# Reading a binding site residue by residue: a nanobody against a UspA domain-containing protein

The target is a UspA domain-containing protein from Streptomycetaceae, a relative of the bacterial universal stress proteins; the sequence used may be one domain of it. The binder is a nanobody, a single antibody domain that reaches its target mainly through three loops, CDR1, CDR2 and CDR3. Structures and binding outcomes here are all computed, and only experiments could confirm them.

Target sequence: MRVVVGVSGSPGSLAALHRAVAEARRAAERGGAAQVLALHAWEPPGGEFGYRRSPFPPLLSAVREEAERRLREAVAETGADRAGVPVTALTVRAAPATALLTAADRPDDLLVLGPAGTWWHRGLRASVPAHCVRRSRCPVLVVPRPELALLLDGLTRRAVDAELRDLVARG

Starting nanobody sequence: QVQLQESGGGLVQAGGSLRLSCAASGSISGFNILGWYRQAPGKQRELVAVIFPRKTLYADSVKGRFTISRDNAKNTVYLQMDSLRPEDTAVYYCNASNYDGSGEPYWGQGTQVTVSS

This is the structural model for those sequences.
Amino acid sequence: MRVVVGVSGSPGSLAALHRAVAEARRAAERGGAAQVLALHAWEPPGGEFGYRRSPFPPLLSAVREEAERRLREAVAETGADRAGVPVTALTVRAAPATALLTAADRPDDLLVLGPAGTWWHRGLRASVPAHCVRRSRCPVLVVPRPELALLLDGLTRRAVDAELRDLVARG
Amino acid sequence: QVQLQESGGGLVQAGGSLRLSCAASGSISGFNILGWYRQAPGKQRELVAVIFPRKTLYADSVKGRFTISRDNAKNTVYLQMDSLRPEDTAVYYCNASNYDGSGEPYWGQGTQVTVSS
Repeated sequence: MRVVVGVSGSPGSLAALHRAVAEARRAAERGGAAQVLALHAWEPPGGEFGYRRSPFPPLLSAVREEAERRLREAVAETGADRAGVPVTALTVRAAPATALLTAADRPDDLLVLGPAGTWWHRGLRASVPAHCVRRSRCPVLVVPRPELALLLDGLTRRAVDAELRDLVARG
Repeated sequence: QVQLQESGGGLVQAGGSLRLSCAASGSISGFNILGWYRQAPGKQRELVAVIFPRKTLYADSVKGRFTISRDNAKNTVYLQMDSLRPEDTAVYYCNASNYDGSGEPYWGQGTQVTVSS
């Protein structure tokens, strides 16, 4: 079983990576072979079509290097490299949905995605999760956004910090 | 939605300097790639300079003469252009984008730079 996950470095994609590792560990605990394939898709700024009109190879090298760095940081931050299952981390020059659908091409694969971002409010463009769900030949797991949980944790921390400051000030 | 507006263009003699500014209507801190491109009449738009979190890139034609910088507090990207040459004459565009293709890139309207000999 291969668990294929898209990693952009956003909080949603890190949650997706964490979930992908958990799914692979569960499969391995059941006695099956399991691995994680963590993909970071990248494109030249302005898209492939615009780039081909005026190519600049140092730009591609720089974007690739930054993508590789971001992927290494994501794997380290989530602890995926220490999770007890094989993890392969790859950068791919492609649109995100294309990279993911191409990699997760077996029926026994599992494709794990973070939620759509807020910039997709334009309505006519399918999000990466929506595009993948519509076209995937394997099961797709979309991990919910942890935004509300992060907000609630932040509000609680601020409240606790305020109480502590009051206690210190009063002696 | 981010809107970008360039300023600082104009007419200058060869050997002179200009500083271009690109003001954003929203925060630029969320973009991984900020840059300046230019387009001369009858030519393709070409990269001038790009700033990443840990690296800057310059087209060979401007290296050593132009400097890109960013000020996240002012939501502004700058292009300092020194030792200007007539071949630097073009409309200069500011660009904000992400390297993972996760969003539509934003372009400014452009500012004209004309360098007379």

Residues are numbered sequentially along each chain as shown.

## The site and the starting interface

The modelled site centers on a target helix with two characters. Leu59, Ala62 and Val63 offer a greasy surface, while Glu65, Glu66, Arg69 and Arg70 bring charge. Around it lie loops containing Ser8, Pro45, Gly46 and Phe56, and strand residues His40 and Trp42.

In the starting nanobody, CDR2 covers the greasy part: Phe52 sits against the target's Leu59, Ala62 and Val63, and Leu57 against Pro58 and Leu59. Nearby, Lys55 forms a salt bridge with the target's Glu65. From CDR3, Tyr99 lies across His40, Val63, Glu66, Ala67 and Arg70 of the target, with hydrogen bonds to Glu43 and Arg70. Ile33 in CDR1 meets the target's Pro45.

Each trial is compared with the parent sequence, the best design so far.

## Trial 1: Ser97Val + Asp100Gly

Both replacements are in CDR3. Ser97 grazes the target's Pro45, and Asp100 lies loosely near Ser8, His40, Ala41, Trp42 and Pro96. The pair scores about level with the parent sequence, which stays in place. Val97 now packs against Pro45, but Gly100 has no side chain to offer, and binder Tyr99 loses its hydrogen bonds to the target. These gains and losses may offset one another.

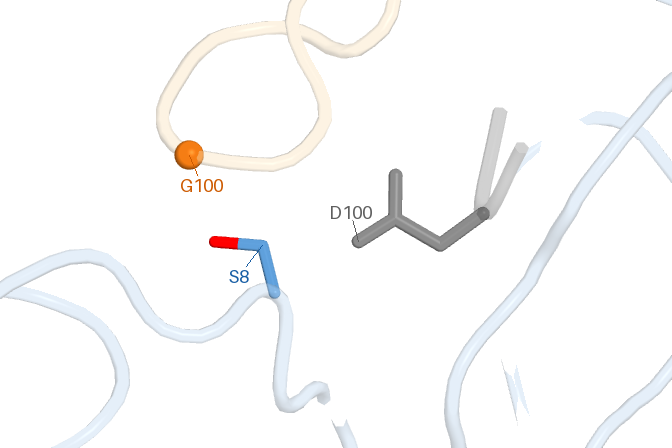
Asp100Gly beside the target's Ser8, with the old binder laid onto the new pose; the old side chain is gray, the new one orange and the target's residues blue. In every panel, a dashed line is a polar contact in that particular model; the discussion ignores those that don't recur across predictions.

## Trial 2: Phe52Tyr + Tyr99Met

Phe52 covers the target's Leu59, Ala62 and Val63; Tyr99 makes the broad CDR3 contact described above. With both replaced, the nanobody is far less likely to bind, by the model, and the parent sequence is kept. No trustworthy placement emerges, so new contacts cannot be read. Tyr52 brings a polar hydroxyl to a greasy surface and Met99 gives up an aromatic ring, but this trial cannot divide the blame.

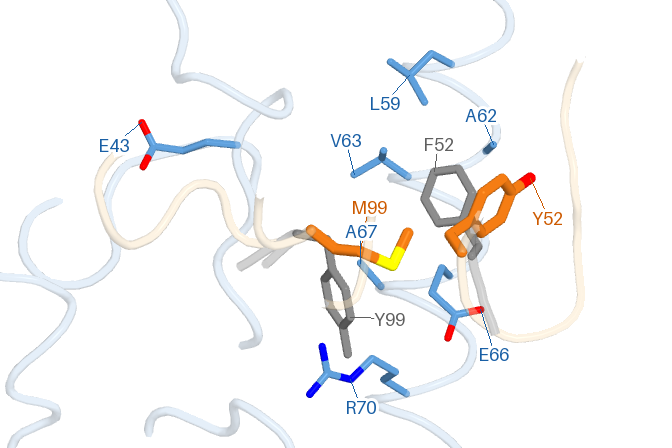
Phe52Tyr and Tyr99Met, with the target's Glu43, Leu59, Ala62, Val63, Glu66, Ala67 and Arg70.

## Trial 3: Asp100Phe

Asp100, loosely placed near Ser8 and His40 of the target, becomes a large aromatic residue. Predicted binding is essentially unchanged, so the parent sequence stands. Phe100 does pack against Ser8 and His40, and binder Ile33 gains contact with the target's Val63. The added contacts do not explain why the score fails to rise.

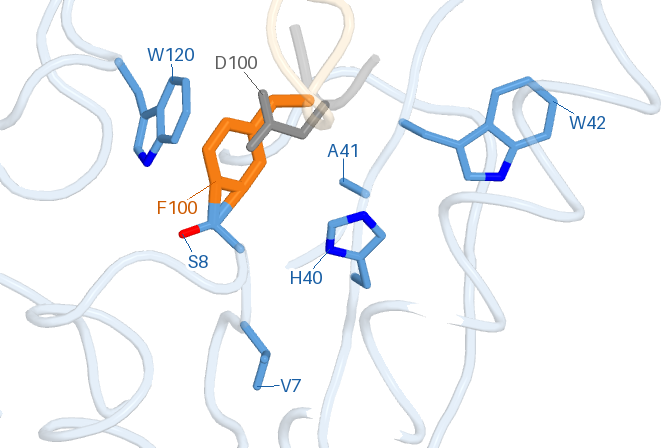
Asp100Phe near the target's Val7, Ser8, His40, Ala41, Trp42 and Trp120.

## Trial 4: Phe52Ser

Here Phe52, the CDR2 residue resting on the target's Leu59, Ala62 and Val63, is replaced alone. The result is computed to be strongly unfavorable, and the parent sequence remains. Again the model finds no reliable pose. Serine is small and polar, so it probably cannot replace the greasy contact that phenylalanine supplies.

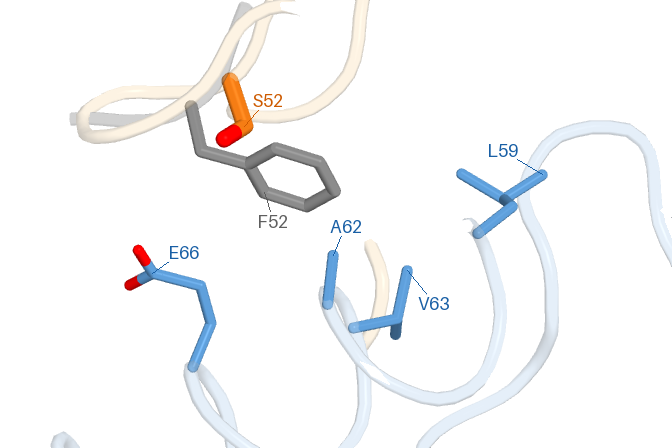
Phe52Ser facing the target's Leu59, Ala62, Val63 and Glu66.

## Trial 5: Asp100Leu + Glu104Gln

Asp100 has only loose contacts around the target's Ser8, and Glu104, also in CDR3, lies loosely near Trp119 and Arg125. The double replacement is predicted to bind about as well as the parent sequence, which is retained. Leu100 packs on Ser8 and Gln104 on Arg125, while binder Tyr99 loses its contact with His40 and its hydrogen bond to Arg70. New contacts at the edge may merely repay those losses.

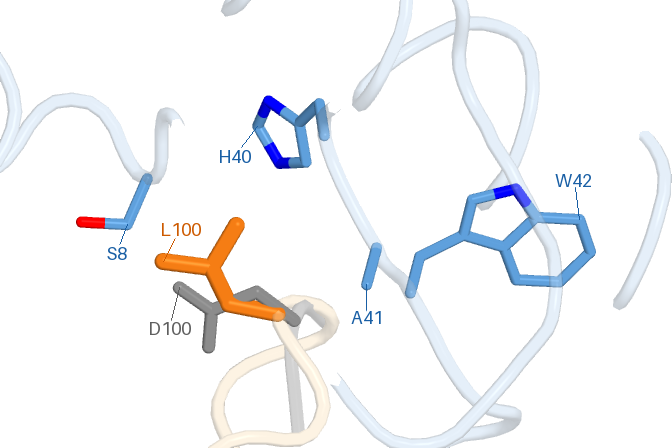
Asp100Leu near the target's Ser8, His40, Ala41 and Trp42.

## Trial 6: Pro105Asp

Pro105, near the end of CDR3, just grazes the target's Gly46. Replacing it with aspartate makes predicted binding stronger, and Pro105Asp is carried into the parent sequence. The Asp105 side chain hydrogen-bonds to the backbone of Gly46, an interaction proline's side chain cannot make. That bond plausibly contributes, even though binder Tyr99 loses contacts with His40 and Arg70.

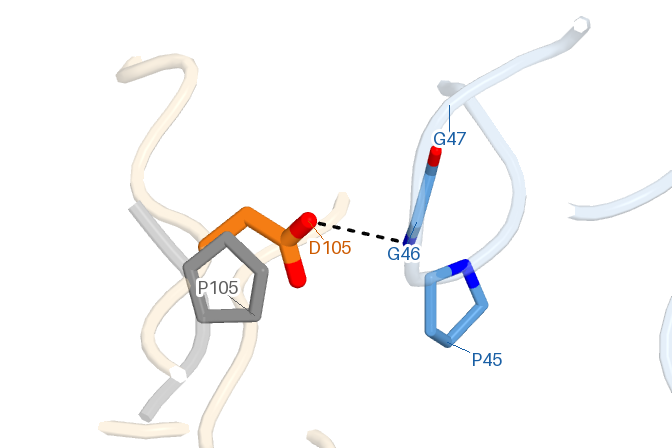
Pro105Asp beside the target's Pro45, Gly46 and Gly47.

## Trial 7: Tyr58Phe + Ser102Asp

Tyr58 in CDR2 touches the target's Phe56 lightly; Ser102 in CDR3 does the same to Arg122. By the model, the new pair is neither clearly better nor clearly worse, so nothing is carried forward. Phe58 keeps the same light touch, and Asp102 finds only loose neighbors, including the target's Pro96 and His121. Neither replacement creates a firm contact of its own, which fits the flat result.

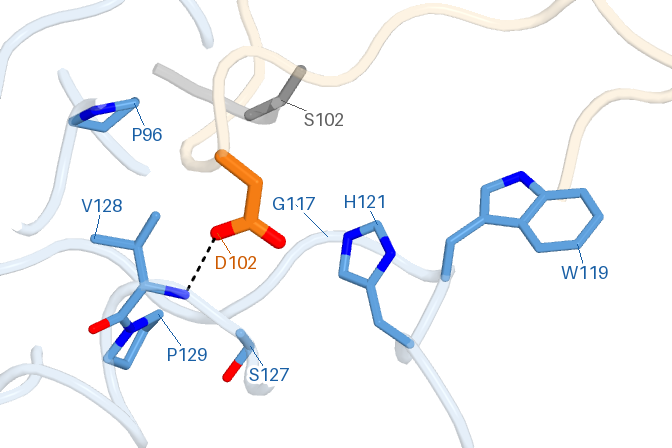
Ser102Asp among the target's Pro96, Gly117, Trp119, His121, Ser127, Val128 and Pro129.

## Trial 8: Ile33Val + Ser102Arg

Ile33 packs against the target's Pro45, and Ser102 lies loosely by Arg122. This combination scores on a par with the parent sequence, which is unchanged. Val33, slightly smaller, keeps the Pro45 contact, and Arg102 gains a hydrogen bond to Ser8. That bond may be worth little at the edge of the interface, though the pairing leaves its separate effect unknown.

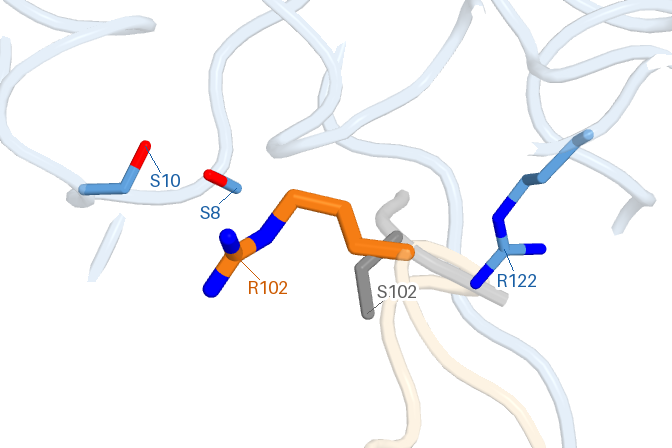
Ser102Arg near the target's Ser8, Ser10 and Arg122.

## Trial 9: Pro53Tyr

Pro53, in CDR2, brushes the target's Glu66 and Arg69. With tyrosine there, the design is predicted to bind worse, and the parent sequence is kept. Tyr53 itself looks well occupied, packing on Glu66 and hydrogen-bonding to Arg70. However, binder Leu47 loses its contact with the target's Leu59, and binder Gln44 its contact with Arg53. The larger side chain may disturb these neighbors.

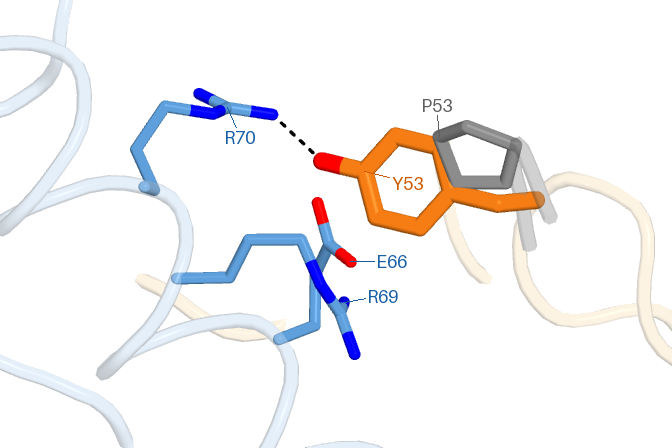
Pro53Tyr with the target's Glu66, Arg69 and Arg70.

## Trial 10: Pro53Asp + Asp105Ser

Pro53 lies lightly against the target's Glu66 and Arg69, while Asp105 holds the backbone of Gly46. Together, the replacements score far below the parent sequence, which stays. The whole pose shifts. Ser105 still hydrogen-bonds to Gly46, but Asp53 places a negative charge close to Glu66, also negative. That repulsion is a likely contributor, though the two changes are not tested apart.

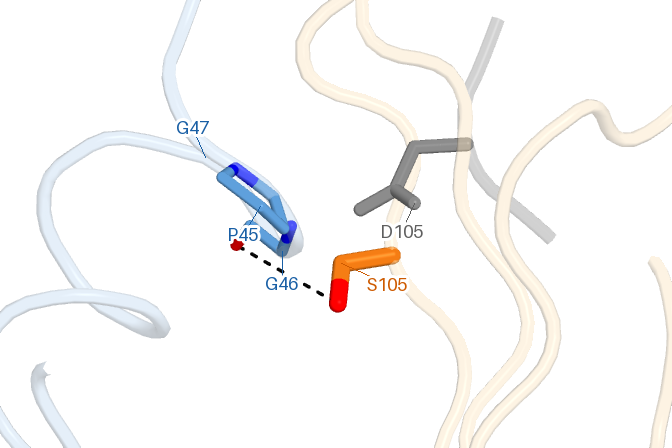
Asp105Ser beside the target's Pro45, Gly46 and Gly47.

## Trial 11: Asn32Ser + Tyr99Val

In the parent sequence, Asn32 of CDR1 hydrogen-bonds to the target's Arg70, and Tyr99 packs on Trp42, Val63, Glu66 and Ala67. The double replacement is more likely to bind, by the model, and both changes join the parent sequence. Ser32 packs on Glu66. Val99 keeps Val63, Glu66 and Ala67, adds Arg70, and its backbone hydrogen-bonds to His40. A compact, greasy residue may suit this spot, but the two effects are not separated.

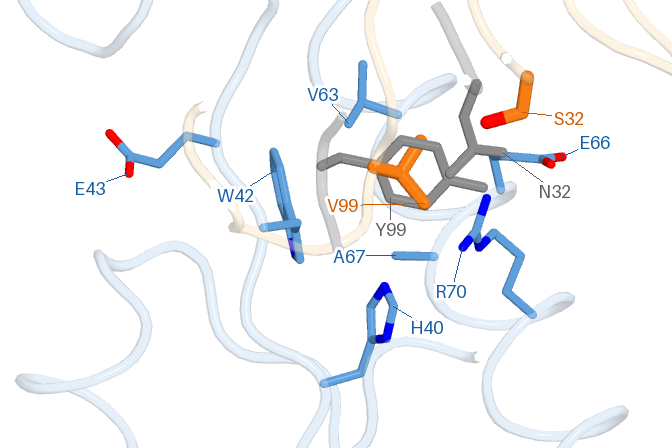
Asn32Ser and Tyr99Val with the target's His40, Trp42, Glu43, Val63, Glu66, Ala67 and Arg70.

## Trial 12: Asp100Asn + Asp105Trp

Asp100 now packs on the target's Ser8, and Asp105 hydrogen-bonds to the Gly46 backbone. Replacing both leaves predicted binding roughly where it was, and the parent sequence holds. Asn100 keeps Ser8. Trp105 retains the hydrogen bond and spreads over Glu43, Gly46 and Gly47, while binder Ser32 loses its packing on Glu66. The extra aromatic surface brings no evident net gain, and the contacts do not say why.

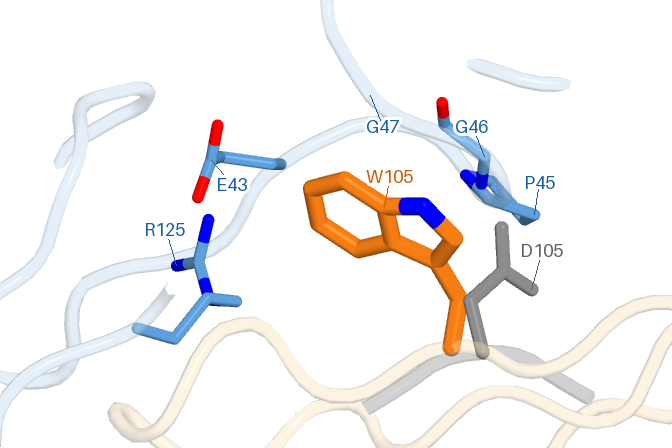
Asp105Trp near the target's Glu43, Pro45, Gly46, Gly47 and Arg125.

## Trial 13: Val99Leu + Asp100Trp

Val99 touches the target's Val63, Glu66, Ala67 and Arg70 and has its backbone bond to His40; Asp100 packs on Ser8. The new pair is computed to be neither favorable nor unfavorable, so the parent sequence continues. Trp100 reaches Val7, Ser8, Gly9, His40 and Arg70, but Leu99 keeps only Glu66 and Ala67. Broad new contact at one position may be offset by the loss next door.

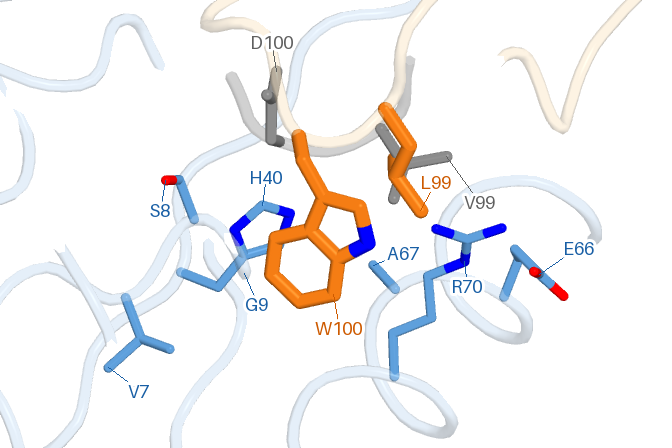
Val99Leu and Asp100Trp with the target's Val7, Ser8, Gly9, His40, Glu66, Ala67 and Arg70.

## Trial 14: Ser97Phe + Asp100Phe

Ser97 packs on the target's Pro45, and Asp100 on Ser8. With phenylalanine at both positions, the design scores above the parent sequence and replaces it. Phe97 covers Pro44 and Pro45; Phe100 spans Val7, Ser8, Gly9, His40, Arg70, Leu71 and Ala74. Binder Gly101 also gains a backbone-to-backbone hydrogen bond with Ser8. The larger aromatic surface probably helps, but the credit belongs to the pair.

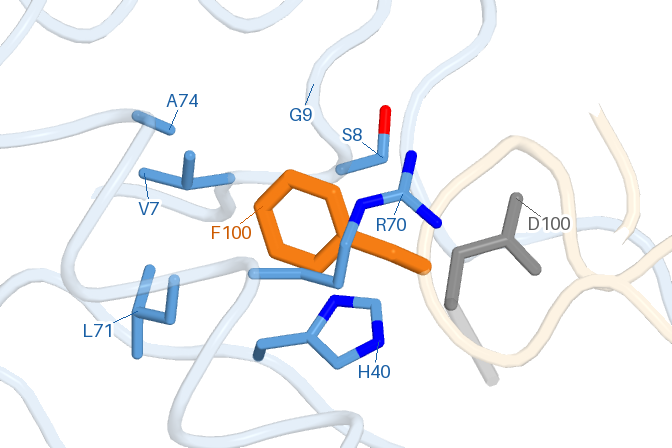
Asp100Phe with the target's Val7, Ser8, Gly9, His40, Arg70, Leu71 and Ala74.

## Trial 15: Ser32Gly

Ser32 in CDR1 packs on the target's Glu66 and hydrogen-bonds to it. Removing the side chain hardly alters predicted binding, and the parent sequence keeps its serine. Gly32 has no lasting contact with the target. The hydrogen bond to Glu66 therefore seems to carry little weight in the model.

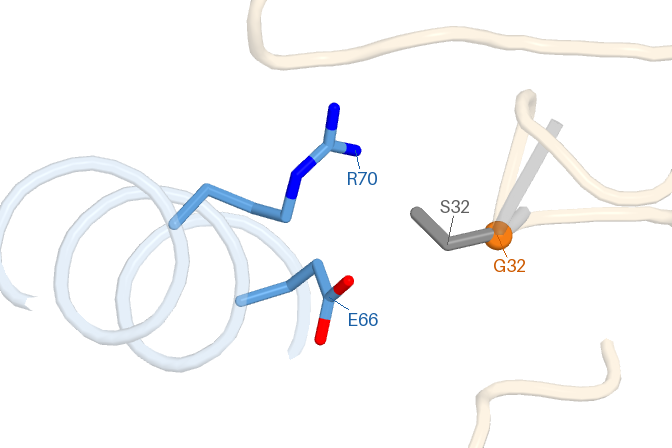
Ser32Gly near the target's Glu66 and Arg70.

## Trial 16: Phe52Ile + Leu57Phe

Both residues belong to the greasy CDR2 patch: Phe52 rests on the target's Leu59, Ala62 and Val63, and Leu57 on Phe56, Pro58 and Leu59. Exchanging them for other greasy residues gives weaker predicted binding, so the parent sequence is retained. Ile52 reaches only Ala62, and Phe57 only Pro58 and Ala62. Greasy character alone appears insufficient; size and shape probably matter too.

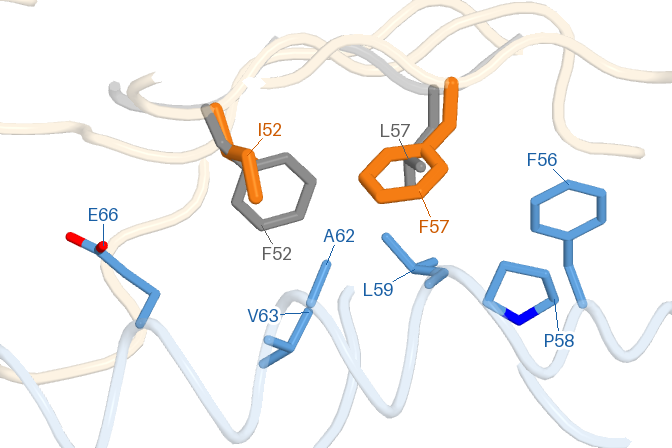
Phe52Ile and Leu57Phe with the target's Phe56, Pro58, Leu59, Ala62, Val63 and Glu66.

## Trial 17: Leu57Gly

Leu57, packed on the target's Phe56, Pro58 and Leu59, is now replaced alone. The design is less likely to bind, by the model, and the parent sequence stays. Gly57 makes no steady contact, and neighbors suffer too: binder Val50 loses Leu59, and Phe52 loses Val63. Leucine's greasy bulk probably supports the patch as well as touching the target.

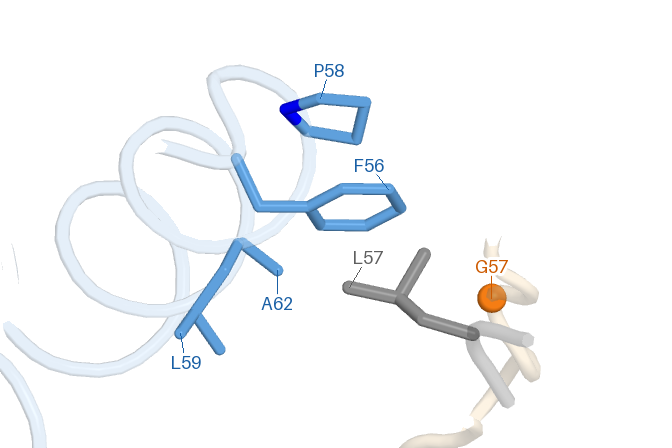
Leu57Gly beside the target's Phe56, Pro58, Leu59 and Ala62.

## Trial 18: Ser102Tyr

Ser102, in CDR3, has no steady target contact in the parent sequence. Tyrosine at this position is predicted to bind about equally well, so serine is kept. Tyr102 packs on the target's Ser10, but this one peripheral contact seems to add little.

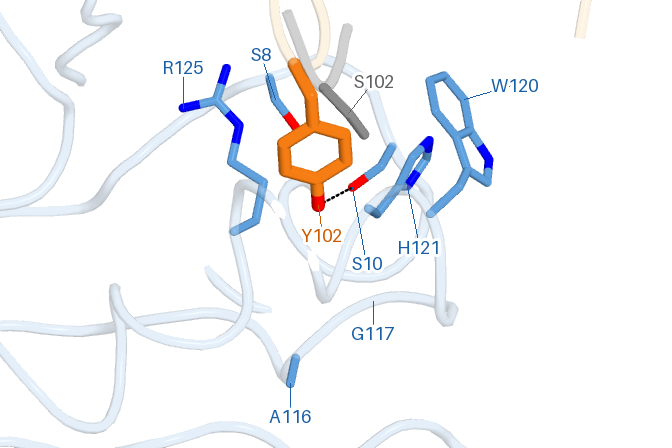
Ser102Tyr near the target's Ser8, Ser10, Ala116, Gly117, Trp120, His121 and Arg125.

## The resulting design

The overall best is the parent sequence established in trial 14. It combines Asn32Ser, Ser97Phe, Tyr99Val, Asp100Phe and Pro105Asp, and is computed to be far more likely to bind than the starting nanobody, with a confidently predicted interface.

Final nanobody sequence: QVQLQESGGGLVQAGGSLRLSCAASGSISGFSILGWYRQAPGKQRELVAVIFPRKTLYADSVKGRFTISRDNAKNTVYLQMDSLRPEDTAVYYCNAFNVFGSGEDYWGQGTQVTVSS

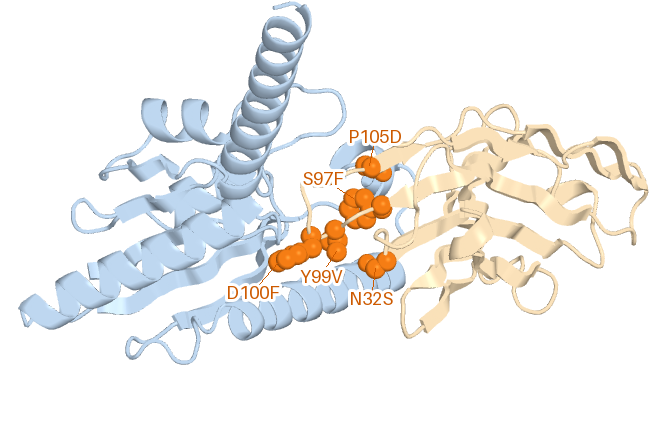
The whole final complex, with the target pale blue, the binder pale orange and the side chains that differ from the start shown as orange spheres.

## What this target wants from a binder

The predictions favor a greasy CDR2 core over the target's Leu59, Ala62 and Val63. Position 52 wants phenylalanine: serine alone is heavily penalized, and tyrosine and isoleucine fall in designs where another residue also changes. Position 57 wants leucine, since glycine weakens the prediction; phenylalanine there is tested only alongside Ile52. At position 53, compact, uncharged proline is favored. Tyrosine scores worse despite good contacts of its own, and aspartate, tested in a pair, sits unfavorably near Glu66.

In CDR3, position 99 accepts a compact greasy residue such as valine, although its benefit is seen only together with Ser32. Aromatic residues at 97 and 100 are favored as a pair, over Pro44 and Pro45 and around Ser8 respectively. Phe100 alone, in the earlier parent sequence, brings no gain. Position 105 favors a side chain able to hydrogen-bond to the Gly46 backbone, and aspartate is the one with clear support.

Positions 32 and 102 look tolerant: losing the serine side chain at 32 costs little, and aspartate, arginine or tyrosine at 102 brings no clear change. The predictions advise against shrinking the greasy core, adding negative charge beside Glu66, or assuming that each new contact improves binding.